The target was a ribosomal protein eL8/eL30/eS12/Gadd45 domain-containing protein from Acholeplasmataceae, and the binder was an antibody Fv, a heavy and a light variable domain. Structures and binding outcomes alike are computational inferences here; none was observed in an experiment. Residues are numbered sequentially along each chain, not by an antibody scheme.

Target sequence: MEKTSALQVLGLANRANELVLGYDPVLSSIQKNKVKLVLIASDASSKTKDTFSKKCFFYKIEMLVVFTSSELSQALGRKTKIVGIKDQGFGELIKKRIEVK

Starting heavy and light chains: VH: QVQLQETGGGLVQPGGSMKISCVTSGFTSIPQDMSWVRQSPGKGLEWVAEITKTPPDTTTYYAPSVKGRFTVSRDDSQNMVYLQMNNLRAEDTGIYYCAQEEEDQEVFEYWGQGTTVTVSS VL: DIVLTQTPLTLPVSPGQRATISCRASQSLIYQGFNYLNWYQQKPGQPPKLLVHAASKLHSGVPARFSGSGSGTDFTLTIHPVEPEDFATYYCQQSVQIPYTFGGGTKLEIK

Predicted complex (target, then binder):
């Protein structure tokens, strides 16, 4: 239930053009401080999780591992395992929906 | 030492069926994104199909030229990816490679040696 | 479907010279500021080998004499100086949308 609600907000953020999708675009956006929250698919490889964890730590950007790649891809209508959220408001709302209960 | 090895190619008549296989080894975790790419003198390199996740929650994609005739599948307990090819046509002739995509970069980093499929009367 | 047109079809060069291979796309390959254009090398009897991804990012282990450039619809792979092991066929490939598509290839030949 809380995952579904958060994924709906993620879909809305995408329609509002407030997301960055994919390995290279998100990595670049972290380095340029253009994203406020990073989501990595729970089934992403250890190599990918490690790379983004280190970059998010260095650039002081929060990273969460909550959704599967199937969940992210269905919510966003595009194959993706790596999502950056540009807008602080959408980032906070997504986090709040994950933390329900 | 990642390795991909295709098997199962051969001669088949037009309208026939064939299943080819790709065995994977050397990955530190089960590779999620696997594709089939074929090569022929007439059409060059052509992406055919992709499978992105382990069954039962599997996503597949197909080139228009094979959609409805080909089915990609996987069996991770045997480290296998399959391509079932039905209603084969002469233009399906070629070398079939399995390839592993870099995660979310959509680039083919690892390739097998290929298996030849010949569709001829 | 996005069509990739490579020129020339055959490129004769001598070792030590510069080789320039062009790839033109029927529509833009840009998604979120990145060019989804890759380059591969293929020698007879072998599968393709990745050289460049995202138009200009050299793959690990590829010699610095290879470089990719371009944006949008026009892309170039440059080899200088050409070494004897570089005689092969080169392919561009787009991954901005399904179906992924390849160029027709450019055969680099000894002059």

In its modelled pose, the starting design set an acidic heavy chain against a basic loop of the target. Heavy Asp33, Glu50, Glu101 and Glu103 formed salt bridges with target Lys79 or Lys81, while heavy Asp104 lay among target Gly22, Tyr23 and Thr80 to Ile82. Heavy Lys53 paired with target Asp43. On the light chain, Gln32 hydrogen-bonded to the backbone of target Leu19 and Leu21, Phe34 rested against Asp24, Pro25 and Ser28, and Lys57 formed a salt bridge with Asp24.

The first mutant carried heavy T52E, heavy Q105H and light V96N. With these mutations, the complex was predicted to form more readily, and the mutant became the best design so far. Heavy Thr52, in CDR-H2, had only grazed target Lys79; Glu52 formed a salt bridge with it and a hydrogen bond to Ser69, though it also sat near the like-charged Asp43. Light Asn96 hydrogen-bonded to target Arg78 through both backbone and side chain, where Val96 had made slight contact. Heavy His105 touched Tyr23 more lightly than Gln105 had. The new polar contacts plausibly helped, but the three mutations were not separated.

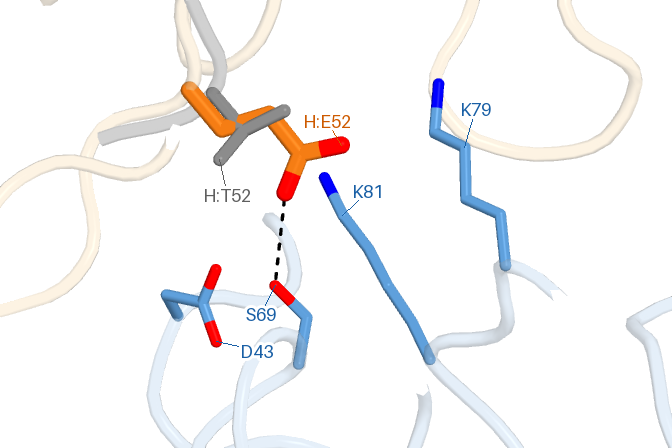
Heavy T52E, with the old binder laid onto the new pose: old side chain gray, new one orange, and target Asp43, Ser69, Lys79 and Lys81 blue. Here and below, any dashes link polar atoms that lie close in one sampled model; the text counts only contacts that most of the models share.

The next mutant combined heavy D57T, heavy E106F and light Y31F. Its predicted binding was improved relative to the best design so far, so all three mutations were carried forward. Heavy residue 57 had no steady target contact before or after. Heavy Phe106, in CDR-H3, lay against target Lys79 as Glu106 had, and light Phe31, in CDR-L1, kept the place of Tyr31 against Leu21 and Arg78. These nearly unchanged contacts do not explain the gain.

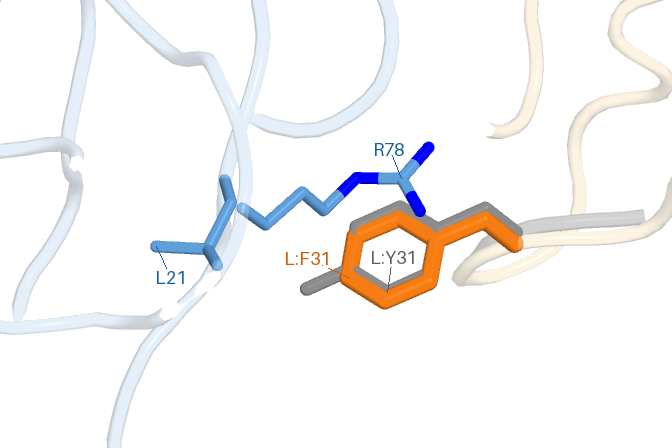
Light Y31F, shown with target Leu21 and Arg78.

Light F31I was then paired with light I98L. As a result, predicted affinity toward the target was lost by a wide margin, and the best design stayed as it was. Phe31 had covered target Leu21 and Arg78, while Ile98 had only brushed Lys79. The mutant's modelled pose was too uncertain for its new contacts to be read. Isoleucine lacks an aromatic ring, which may have weakened the cover at residue 31, but the light I98L mutation could also have contributed.

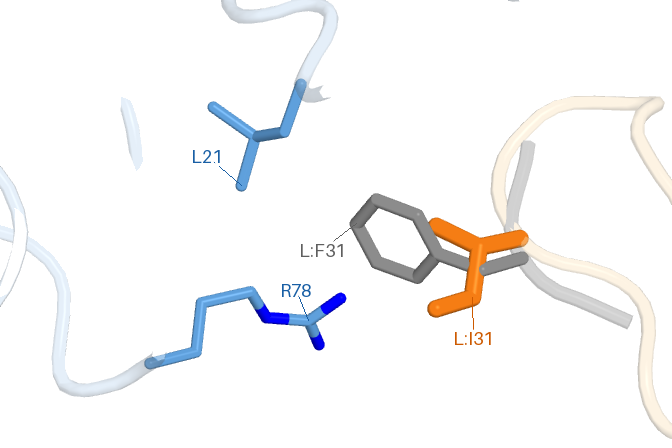
Light F31I, shown with target Leu21 and Arg78.

Another mutant joined heavy Q32R to heavy K53L. Its predicted affinity trailed that of the best design so far by a large margin, and neither mutation was kept. Heavy Arg32, in CDR-H1, gained a salt bridge with target Asp43 and a hydrogen bond to its backbone. Leu53 stayed only loosely near Asp43, and heavy Glu103 lost its side-chain hydrogen bond to Ser45 and its contact with Ala44. One possible reason is that leucine put a nonpolar side chain beside a charged aspartate; the new salt bridge evidently did not compensate.

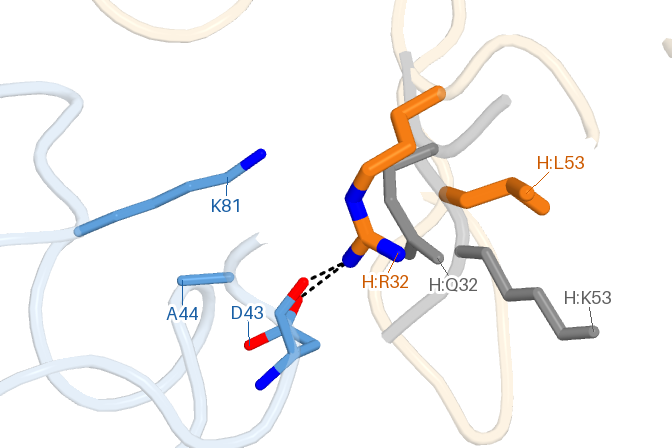
Heavy Q32R and K53L, shown with target Asp43, Ala44 and Lys81.

Heavy T54S, heavy F106Y and light Y100L were tested together. With them, the complex was predicted to form less readily, and the best design was unchanged. Heavy Ser54 gained hydrogen bonds to target Asp43 and to the backbone of Ser70, and heavy Tyr106 gained one to the backbone of Lys79. Light Tyr100, in CDR-L3, had hydrogen-bonded to Lys79, whereas Leu100 made no steady contact. Leucine's inability to replace that polar contact may have contributed. The salt bridge from light Lys57 to Asp24 also disappeared.

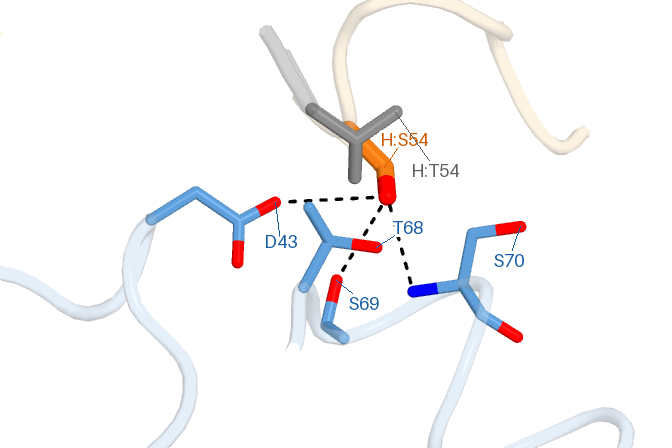
Heavy T54S, shown with target Asp43, Thr68, Ser69 and Ser70.

The following mutant carried heavy P55N and light Q32W. Its predicted binding was greatly weakened relative to the best design so far, and both mutations were dropped. Heavy Pro55 had touched target Asp43 and Thr68 lightly. Light Gln32 had been more engaged, with hydrogen bonds to the backbone of Leu19 and Leu21 and contact with Val20 and Pro25. No dependable pose emerged for the mutant. Tryptophan is much bulkier than glutamine and lacks its amide, so it may have suited this site poorly.

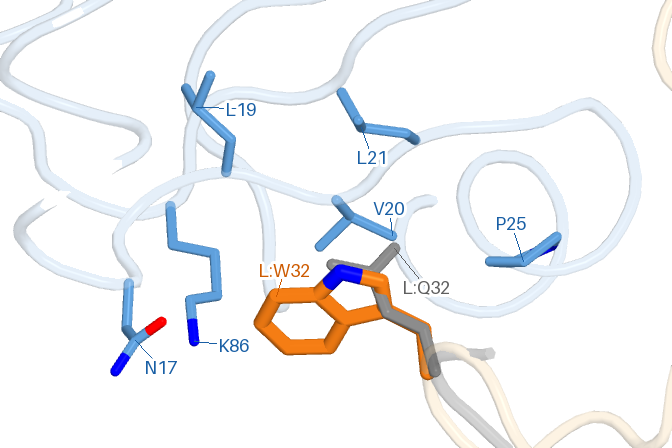
Light Q32W, shown with target Asn17, Leu19, Val20, Leu21, Pro25 and Lys86.

Heavy T54K, light Q32M and light Y36Q came next. As a result, predicted affinity toward the target was lost, and the best design remained in place. Light Met32 still lay against target Val20, Leu21 and Pro25, but the hydrogen bonds to the backbone of Leu19 and Leu21 were gone, as expected when a nonpolar side chain replaces an amide. Heavy Lys54 found no steady contact, and light Gln36 kept only a light touch on Arg78. Salt bridges from heavy Glu103 to Lys81 and light Lys57 to Asp24 were also lost, so the cause cannot be assigned to one mutation.

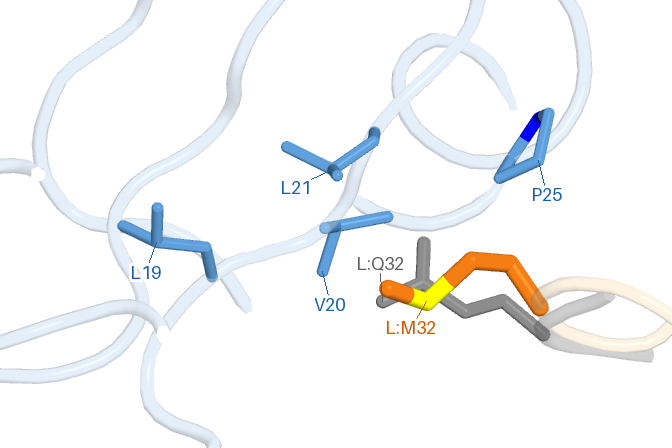
Light Q32M, shown with target Leu19, Val20, Leu21 and Pro25.

In CDR-H2, heavy E52D was combined with heavy K53N. The predicted affinity about equaled that of the best design so far, which was retained. Asp52 kept the salt bridge with target Lys79 but lost the hydrogen bond to Ser69. Asn53 gained hydrogen bonds to Asp43 and Lys81. Elsewhere, heavy Asp104 lost contact with Tyr23 and Thr48. These polar gains and losses may have roughly balanced.

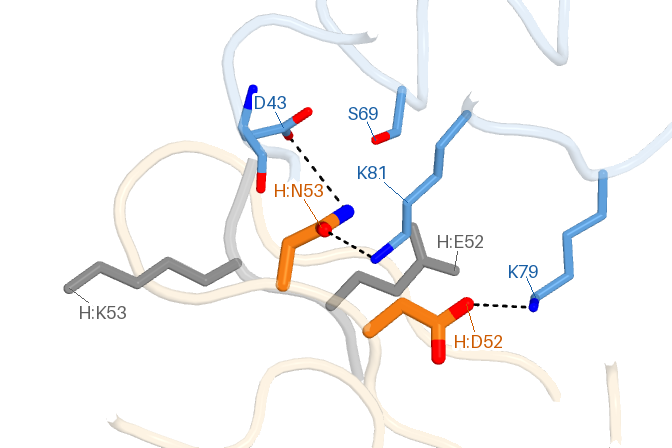
Heavy E52D and K53N, shown with target Asp43, Ser69, Lys79 and Lys81.

A further mutant changed two acids to tyrosine, heavy D33Y and heavy E101Y. With both, the complex was predicted to form far less readily, and neither was carried forward. Asp33 had formed a salt bridge with target Lys81, and Glu101 one with Lys79. The mutant's pose could not be modelled reliably. Removing two negative charges facing lysines at once is a plausible cause, though the pair does not show which loss mattered more.

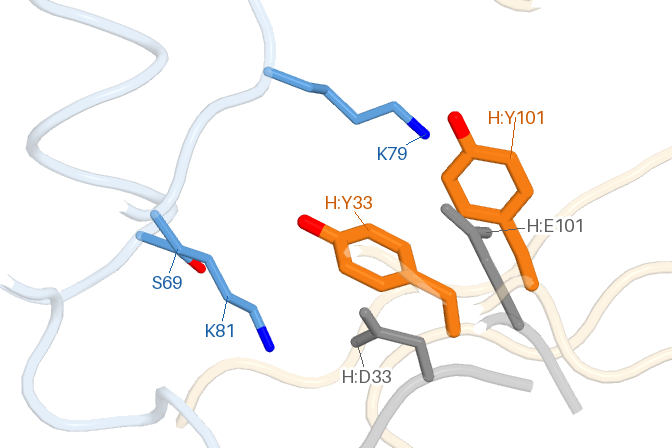
Heavy D33Y and E101Y, shown with target Ser69, Lys79 and Lys81.

Heavy T54G, heavy F106Y and light N96V formed the next mutant. Its predicted binding was weakened relative to the best design so far, and the set was not adopted. Heavy Tyr106 again added a hydrogen bond to the backbone of target Lys79. Light Val96 kept its backbone hydrogen bond to Arg78 but lost the side-chain one, which valine cannot make. Heavy Gly54 only grazed Asp43, heavy Asp104 lost its hydrogen bond to Thr48, and light Lys57 lost its salt bridge with Asp24.

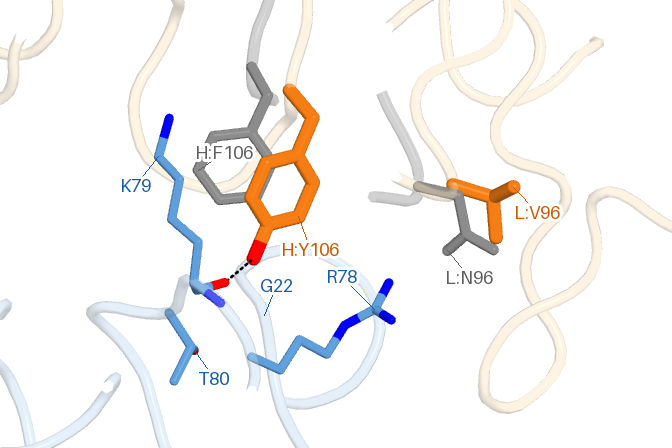
Heavy F106Y and light N96V, shown with target Gly22, Arg78, Lys79 and Thr80.

Heavy F106Y was next paired with light K57R. As a result, predicted affinity toward the target was gained, and this mutant became the best design so far. Heavy Tyr106 kept its contact with target Lys79 and added a hydrogen bond to that residue's backbone. Light Arg57, in CDR-L2, preserved the salt bridge with Asp24. The tyrosine's added polar contact may have helped, but the arginine could have contributed too.

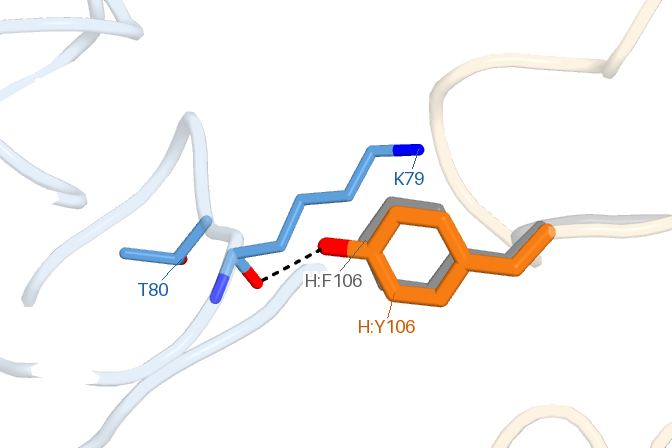
Heavy F106Y, shown with target Lys79 and Thr80.

Heavy D33Y returned, now with heavy Y106F. The predicted affinity about equaled that of the best design so far, which stayed unchanged. Tyr33 exchanged the salt bridge with target Lys81 for contact with both Lys79 and Lys81, while Phe106 lost the hydrogen bond to the backbone of Lys79 but still lay against it. Broader contact from the aromatic ring at residue 33 may have offset the lost charge.

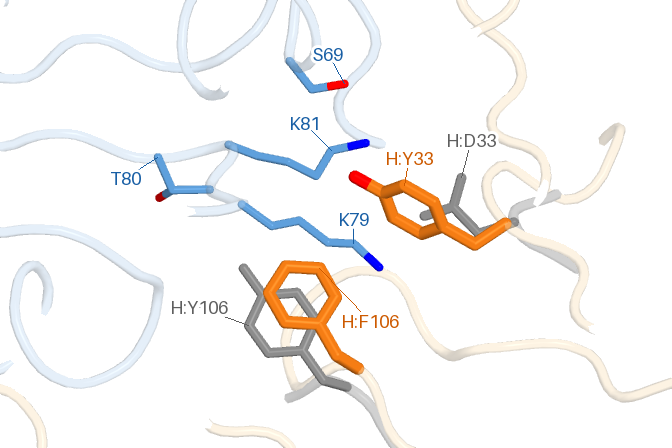
Heavy D33Y and Y106F, shown with target Ser69, Lys79, Thr80 and Lys81.

Heavy D33Y was then joined to light R57T. With these mutations, the complex was predicted to form less readily, and the best design was kept. Tyr33 again lay against target Lys79 and Lys81. Light Thr57, short and uncharged, made no steady contact where Arg57 had formed a salt bridge with Asp24. That loss is a likely contributor, though it was not tested alone.

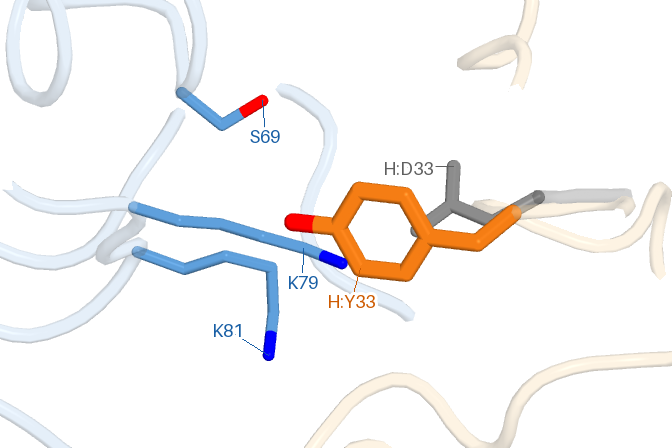
Heavy D33Y, shown with target Ser69, Lys79 and Lys81.

The next mutant held heavy Y106F and light H59Q. Its predicted binding was greatly weakened relative to the best design so far, and both were set aside. Phe106 lost the hydrogen bond to the backbone of target Lys79, but the same change had accompanied an even result with heavy D33Y. Light residue 59 had no steady contact before or after. The contacts therefore do not explain so large a drop.

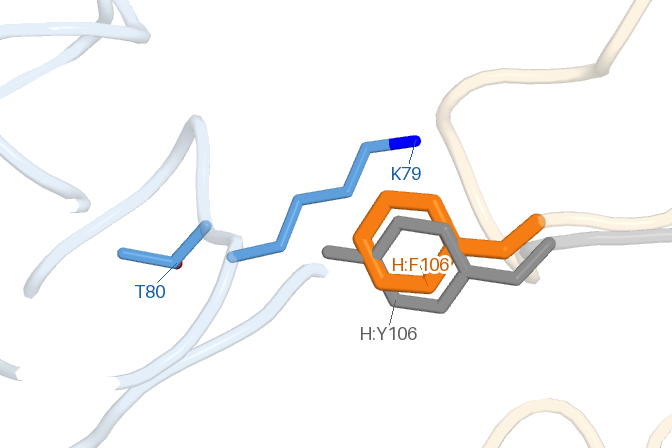
Heavy Y106F, shown with target Lys79 and Thr80.

Heavy P55V, heavy P56D and heavy Y106F were combined next. As a result, predicted affinity toward the target was lost by a wide margin, and the best design stood. Val55 gained a backbone hydrogen bond to target Asp43, and Asp56 hydrogen-bonded to Thr68. Yet Asp56 also sat near Asp43 and Glu71, where like charges may have repelled. Phe106 again lacked the hydrogen bond to Lys79, and light Tyr100 lost its own.

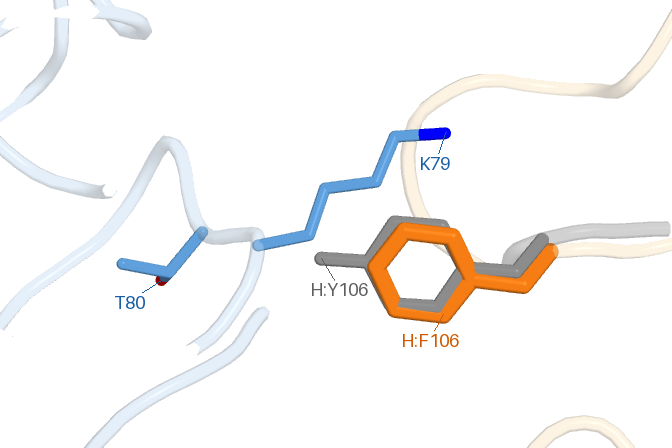
Heavy Y106F, shown with target Lys79 and Thr80.

One more mutant carried heavy Q32N, heavy D104E and light N96V. Its predicted affinity trailed that of the best design so far by a large margin, and none of the mutations was kept. Heavy Asn32 gained a hydrogen bond to the backbone of target Asp43. Glu104 formed a salt bridge with Lys47 but lost the contact and hydrogen bond that Asp104 had made with Thr48; its greater length may have suited this spot less well. Light Val96 again lacked the side-chain hydrogen bond to Arg78.

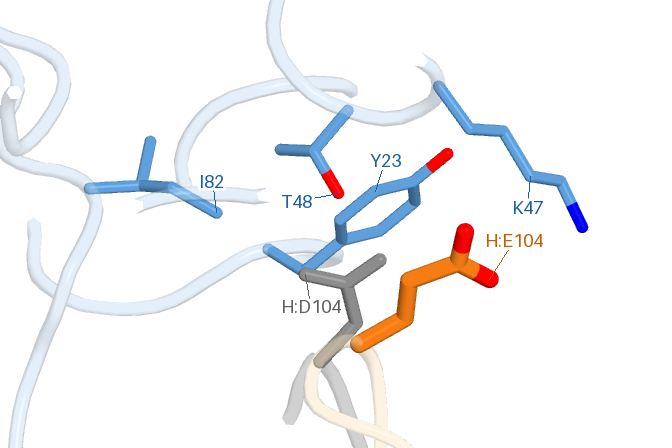
Heavy D104E, shown with target Tyr23, Lys47, Thr48 and Ile82.

The overall best was the mutant that introduced heavy F106Y and light K57R, built on the two earlier improvements. It was predicted to bind far better than the starting design.

Final heavy and light chains: VH: QVQLQETGGGLVQPGGSMKISCVTSGFTSIPQDMSWVRQSPGKGLEWVAEIEKTPPTTTTYYAPSVKGRFTVSRDDSQNMVYLQMNNLRAEDTGIYYCAQEEEDHYVFEYWGQGTTVTVSS VL: DIVLTQTPLTLPVSPGQRATISCRASQSLIFQGFNYLNWYQQKPGQPPKLLVHAASRLHSGVPARFSGSGSGTDFTLTIHPVEPEDFATYYCQQSNQIPYTFGGGTKLEIK

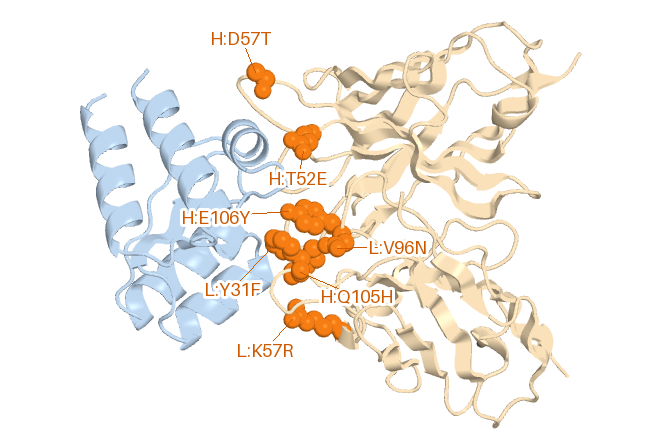
The whole final complex, with the target pale blue, the binder pale orange, and side chains that differ from the start shown as orange spheres.

The predictions favor a binder that meets the basic loop at target Arg78 to Lys81 with acidic and polar side chains. Heavy Asp33, Glu50, Glu101 and Glu103 supply the charge in the final model. Tyrosine at heavy 33 was tolerated in one pair, so an acid there seems useful rather than essential; replacing 33 and 101 together is best avoided. At heavy 106, an aromatic residue fits against Lys79, and tyrosine adds a hydrogen bond, although phenylalanine was once part of an equal result. Heavy Asp104 appears better suited than glutamate near Thr48, with the doubt that other mutations came along.

On the light chain, the predictions favor glutamine at 32, for the backbone of Leu19 and Leu21; an aromatic residue at 31, over Leu21 and Arg78; asparagine at 96, for Arg78; tyrosine at 100, for Lys79; and a basic residue at 57, for Asp24. Every replacement tried at those positions from the improved designs, apart from lysine to arginine at 57, came in a mutant predicted to be weaker, but never alone. Near target Asp43, a nonpolar leucine at heavy 53 or an added acid at heavy 56 looks unwise, while asparagine at 53 was tolerated alongside aspartate at 52. Finally, a new hydrogen bond or salt bridge did not guarantee a better prediction: several mutants gained one and still fell behind.